# Editing a minibinder against a Serratia marcescens fimbrial protein

The site on this fimbrial protein posed a chemical problem: its strands presented backbone groups that needed hydrogen-bond partners, beside nonpolar side chains that needed cover and charged ones that needed water or a countercharge. All structures and binding outcomes here were computed, and none was measured in an assay.

Target: MKVRNCWQCFSSLALGIIVPGVWASNSMLTVSVTVPAPVCIINGNQPVEVDFGQVLAHRVNGDNYRRQVNYSVSCPNDYKNAMKIQLDGKAAEFDPEVLDTSISGLGIRLFNGDGKLPVSSWLNFTYPNAPILYAAPVKQENATLVYGEFSAVAMMRVVYQ

Starting minibinder: MEISFDLPKKALKEFNKQFKNGSSPLIIHSKDKKSDKEKRILIADFVLKTAYDLFKKYSDEFTEEEKEKIEKKFKKGFEEIKKESQ

Binder residues 24–29 formed a strand that paired with the target around Val48–Phe52 on one side and Ala152–Met156 on the other. Every edit was to the binder, and each mutant was compared with the parent, the best design up to then.

## p.Arg40Glu

Carrying p.Arg40Glu, the modelled complex appeared more stable than the parent's. Arg40, in the second helix, had no steady target contact, whereas glutamate lay against target Trp7. The pose also shifted, so that contact may not have been the whole cause. This mutant became the parent.

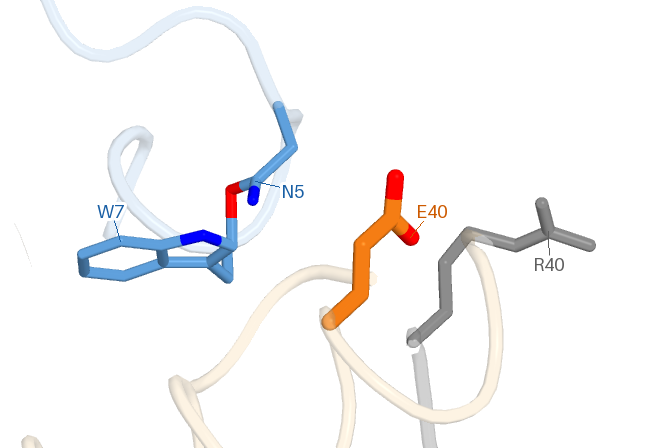
Close-up of p.Arg40Glu with target Asn5 and Trp7, showing the old side chain in gray, the new one in orange and target residues in blue. Each close-up shows one of several predicted models, with close polar atoms joined by dashes; the text counts only contacts that most of the models share.

## p.Pro8Arg/p.Gln18His/p.Glu40Leu

These edits, placed in the parent, shifted predicted binding unfavorably. Loop position 8 stayed off the target. His18, in the first helix, kept the backbone hydrogen bond to target Arg157 and added further bonding and packing there. Leu40 gave up target Trp7 to binder Pro25 and only grazed target Arg4 and Asn5. In the shifted pose, binder Lys39 and Ile43 lost their packing against target Glu49 and Pro47, which may have outweighed the gains.

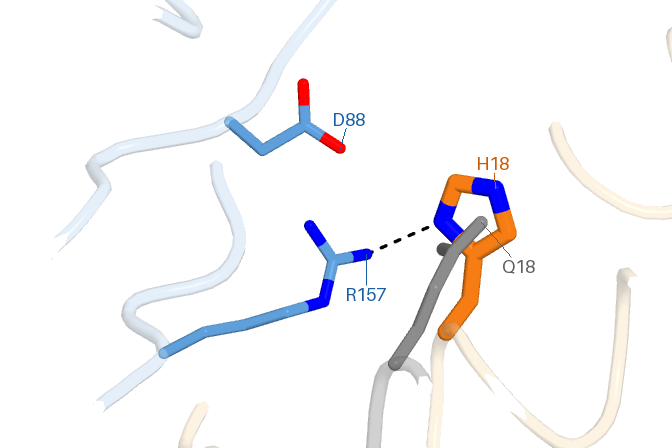
Close-up of p.Gln18His with target Asp88 and Arg157.

## p.Ile27Leu

For p.Ile27Leu, the predicted result was a loss of binding relative to the parent. This strand position kept its backbone bonds to target Val48 and Val50 and its contact with Pro47, and leucine also reached Val153, with a shift in pose. The contacts did not explain the loss, although β-branched residues such as isoleucine generally suit strands better.

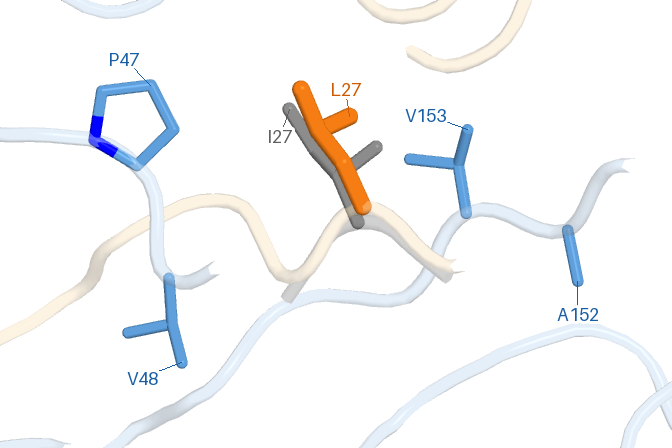
Close-up of p.Ile27Leu with target Pro47, Val48, Ala152 and Val153.

## p.Ser24Asn

Following p.Ser24Asn, the target was predicted to be bound about as well as by the parent. At the start of the strand, serine touched target Ile42 and hydrogen-bonded to the backbones of Gln46 and Met156. The longer amide preserved these contacts and also bonded to the Ile42 backbone, without evident benefit. The parent was retained.

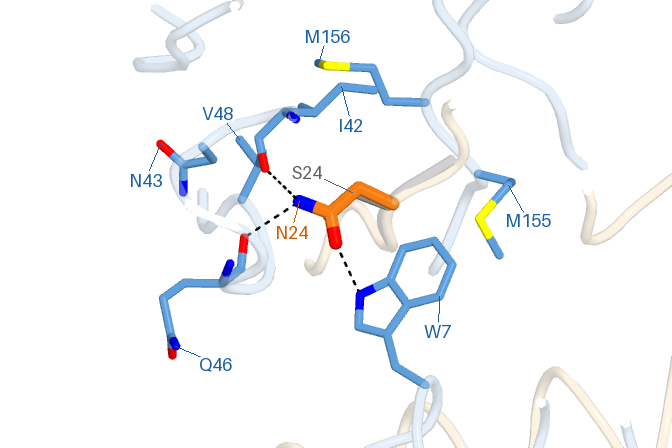
Close-up of p.Ser24Asn with target Ile42, Gln46 and Met156.

## p.Lys9His/p.Pro25Lys/p.Glu66Met

With these edits, the modelled complex appeared far less stable than the parent's, and the binder could not be placed reliably. Helical Lys9 and Glu66 had lacked steady target contacts, but Pro25 had lain against target Met155 and bonded through its backbone to Val48. A flexible, charged lysine in that nonpolar spot was a plausible but unproven cause.

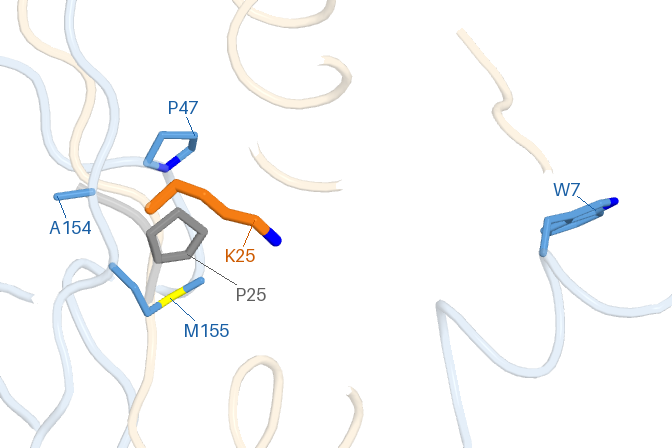
Close-up of p.Pro25Lys with target Trp7, Pro47, Ala154 and Met155.

## p.Phe15Gly/p.Phe46Asp/p.Glu66Leu

This combination shifted predicted binding sharply for the worse, leaving the pose uncertain. Phe46, in the second helix, had covered target Val153, Ala154 and Met155, a nonpolar patch ill suited to aspartate. Phe15 had only brushed target Val33, but glycine could have weakened the first helix. Glu66 had made no lasting contact.

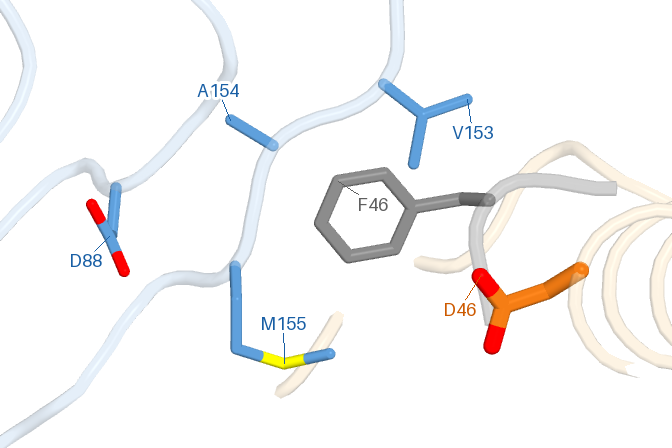
Close-up of p.Phe46Asp, laid onto the earlier design's pose, with target Asp88, Val153, Ala154 and Met155.

## p.Lys20Tyr/p.Ser23Gln/p.Ser30Phe

Here the computed result was a large loss of binding, with no dependable pose. All three positions lay in loops. Lys20 had skimmed target Pro36, Ser23 had rested on Met155 and Arg157, and Ser30 had hydrogen-bonded to the Phe150 backbone. Phenylalanine removed a hydroxyl, and every replacement was bulkier, so lost bonding or crowding may have contributed.

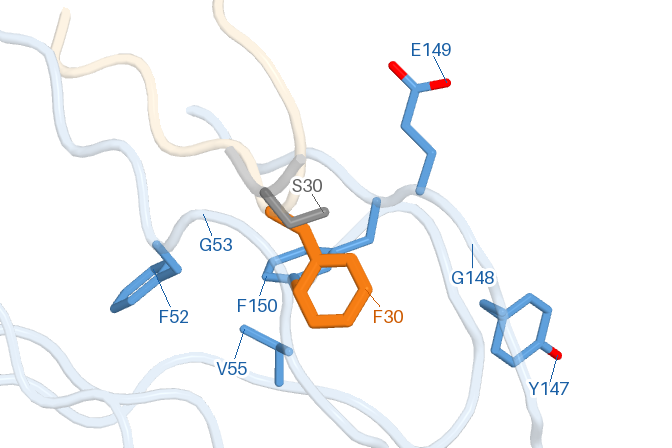
Close-up of p.Ser30Phe with target Phe52, Val55, Glu149 and Phe150.

## p.Met1Gly/p.Ser24Asn/p.Leu42Phe

Following these edits, the target was expected to be bound far worse than by the parent, and no convincing pose emerged. Asn24 alone had been neutral, which pointed toward the other edits or the combination. Binder Met1 had scarcely reached target Trp7, while Leu42, in the second helix, had sat against target Ser151, where a rigid ring may not have fitted.

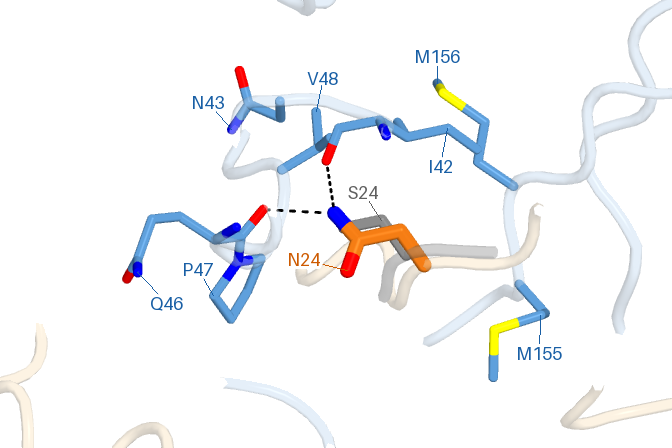
Close-up of p.Ser24Asn with target Ile42, Gln46 and Met156.

## p.Leu26Val

Carrying p.Leu26Val, the modelled complex appeared about as stable as the parent's. Like leucine, valine pointed from the strand toward target Val48 and Leu87 and kept the backbone bond to Ala154. In a shifted pose it also touched Met156. The pocket apparently accepted either aliphatic side chain, and the parent stayed.

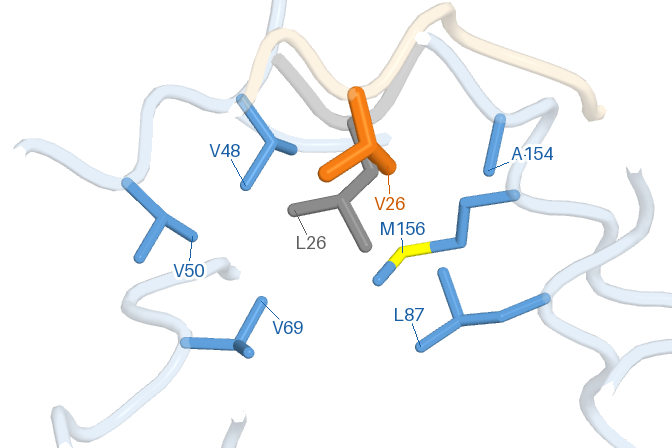
Close-up of p.Leu26Val with target Val48, Leu87, Ala154 and Met156.

## p.Ser23Met

Placed in the parent, p.Ser23Met moved predicted binding in an unfavorable direction. Both side chains, in the loop before the strand, lay against target Met155 and Arg157, so the contacts gave no explanation. The loop may have preferred a small polar residue.

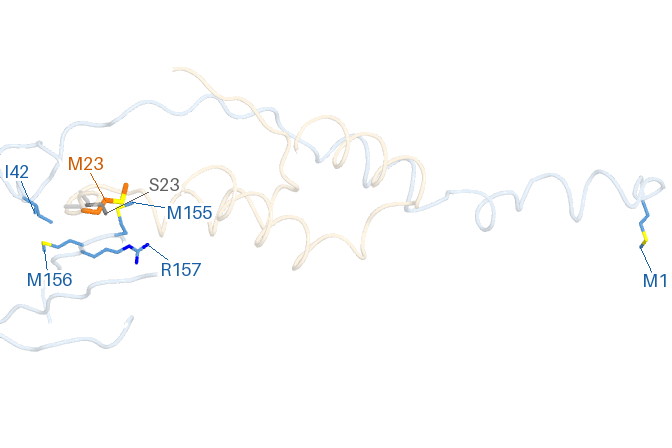
Close-up of p.Ser23Met with target Met155, Met156 and Arg157.

## p.Gln18Met/p.Asn21Pro/p.Leu26Val

For this mutant, the predicted result was a gain in binding over the parent. Met18 kept the backbone bond to target Arg157. Asn21 had hardly touched target Val39, whereas proline settled against Pro36 and may have stiffened its loop. Val26 again reached target Met156, while binder Ser23 lost its packing with Met155. Val26 alone had been neutral, so the gain probably involved one or both of the other edits. All three were carried forward.

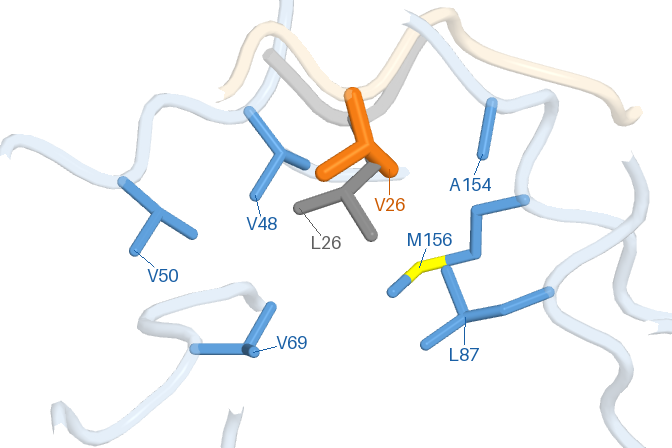
Close-up of p.Leu26Val with target Val48, Leu87, Ala154 and Met156.

## p.Val26Leu/p.Ile43Ser/p.Asp45Tyr

After these edits, the target was predicted to be bound much worse than by the parent, with no trustworthy pose. Leu26 had been tolerated earlier, making the second-helix edits likelier causes. Serine removed the nonpolar bulk that Ile43 had laid on target Pro47. Asp45 had no steady target contact, but tyrosine might have disturbed the binder's fold.

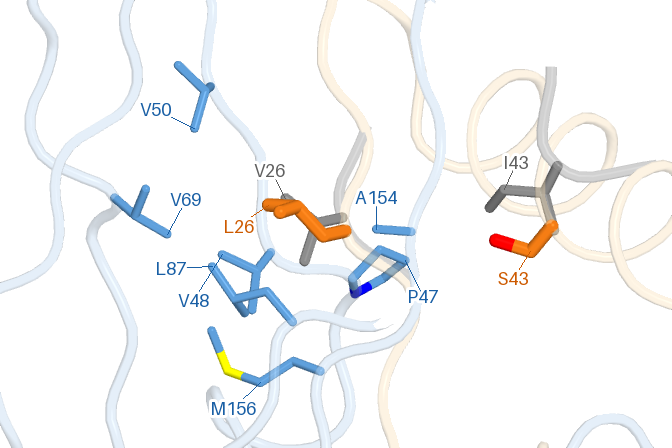
Close-up of p.Val26Leu/p.Ile43Ser with target Pro47, Val48, Leu87 and Met156.

## p.Ser24Asn

Carrying p.Ser24Asn on the newer parent, the modelled complex appeared more stable. Asparagine added the same bond to the target Ile42 backbone as before, but now the pose shifted. Binder Met18 met target Asp88 and Met155, and the binder Lys17 backbone bonded to target Arg157. Binder Asp32 drew away from the like-charged target Glu149, and binder Ile43 left target Pro47. The edit's value seemed to depend on its surroundings, and it was kept.

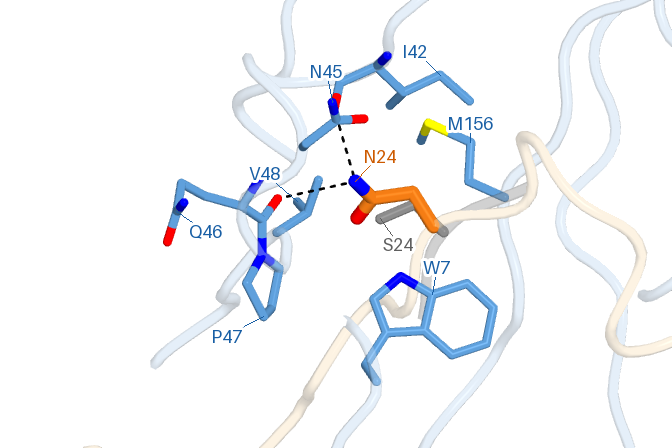
Close-up of p.Ser24Asn with target Ile42, Gln46, Pro47 and Met156.

## p.Pro8Ser

In the parent, p.Pro8Ser left predicted binding roughly where it was. Neither residue at this loop position made steady target contact. A shift in pose separated binder Lys20 from the similarly charged target Arg157, to no clear advantage, and the edit was dropped.

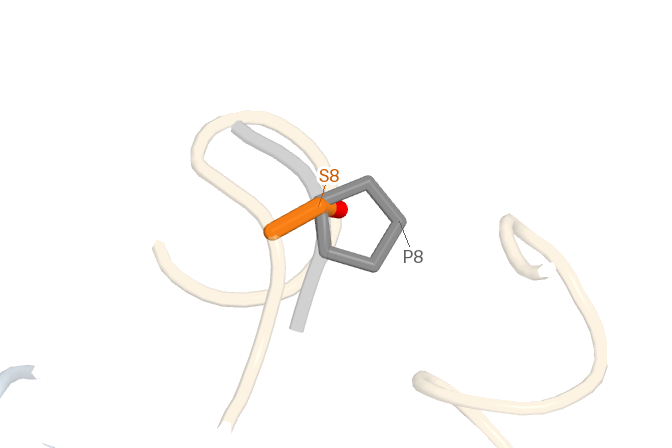
Close-up of p.Pro8Ser, with no target residue near enough to be drawn.

## p.Ser4Asp/p.Ile27Val/p.Lys31Gly

The computed result for these edits was a gain in binding over the parent. Each shed side-chain packing: loop position 4 with target Lys2, strand position 27 with Pro47, and loop position 31 with Glu149. Val27 and Gly31 kept their backbone bonds. As the pose shifted, binder Ser30 reached target Val55, and binder Asp32 made a backbone bond to target Glu149, despite their like charges coming close again. Glycine may have let this loop settle, but no edit was tested alone. All three were kept.

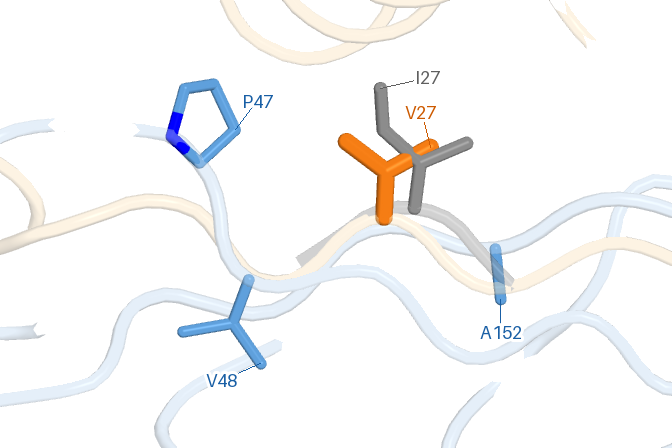
Close-up of p.Ile27Val with target Pro47, Val48 and Ala152.

## The final design

That mutant was the best overall and was predicted to bind far better than the starting design, with a confidently modelled interface. It carried p.Ser4Asp/p.Gln18Met/p.Asn21Pro/p.Ser24Asn/p.Leu26Val/p.Ile27Val/p.Lys31Gly/p.Arg40Glu.

Final sequence: MEIDFDLPKKALKEFNKMFKPGSNPVVIHSGDKKSDKEKEILIADFVLKTAYDLFKKYSDEFTEEEKEKIEKKFKKGFEEIKKESQ

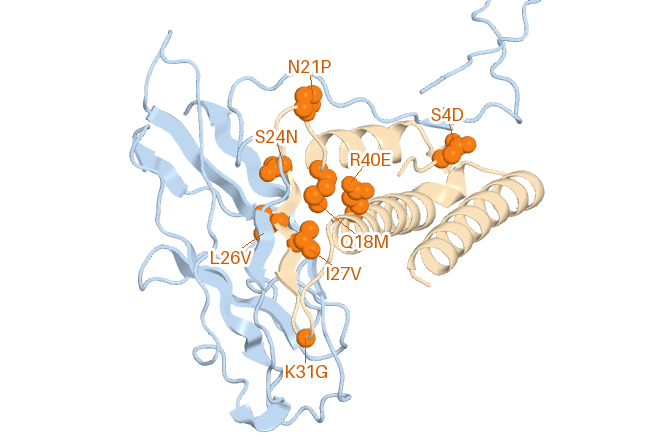
The whole final complex, with the target in pale blue, the binder in pale orange and side chains that differ from the start as orange spheres.

## What the target wanted

The predictions favored a binder strand at positions 24–29, backbone-bonded to the target on both sides. It carried asparagine at 24 for the target's Ile42 and Gln46 backbone, proline at 25, valine or leucine at 26 toward target Leu87, and a β-branched residue at 27. Binder Ile28, never edited, packed against target Val50, Phe52 and Ile108.

Around the strand, the favored design had small residues at 23, 30 and 31, and proline at 21. Nonpolar side chains at 18, 19, 42, 43 and 46 covered target Met155, Val153, Ser151 and Pro47. Binder Lys33, Lys34, Lys39 and Asp53 formed salt bridges with target Asp51, Glu149, Glu49 and Lys90, respectively. Glutamate was preferred to arginine at 40, although its early contact with target Trp7 did not persist.

The predictions argued against leucine at 27 and methionine at 23. Charge at 25 or 46, aromatic bulk at 30 or 42, and serine at 43 were also suspect, though each was seen only alongside other edits.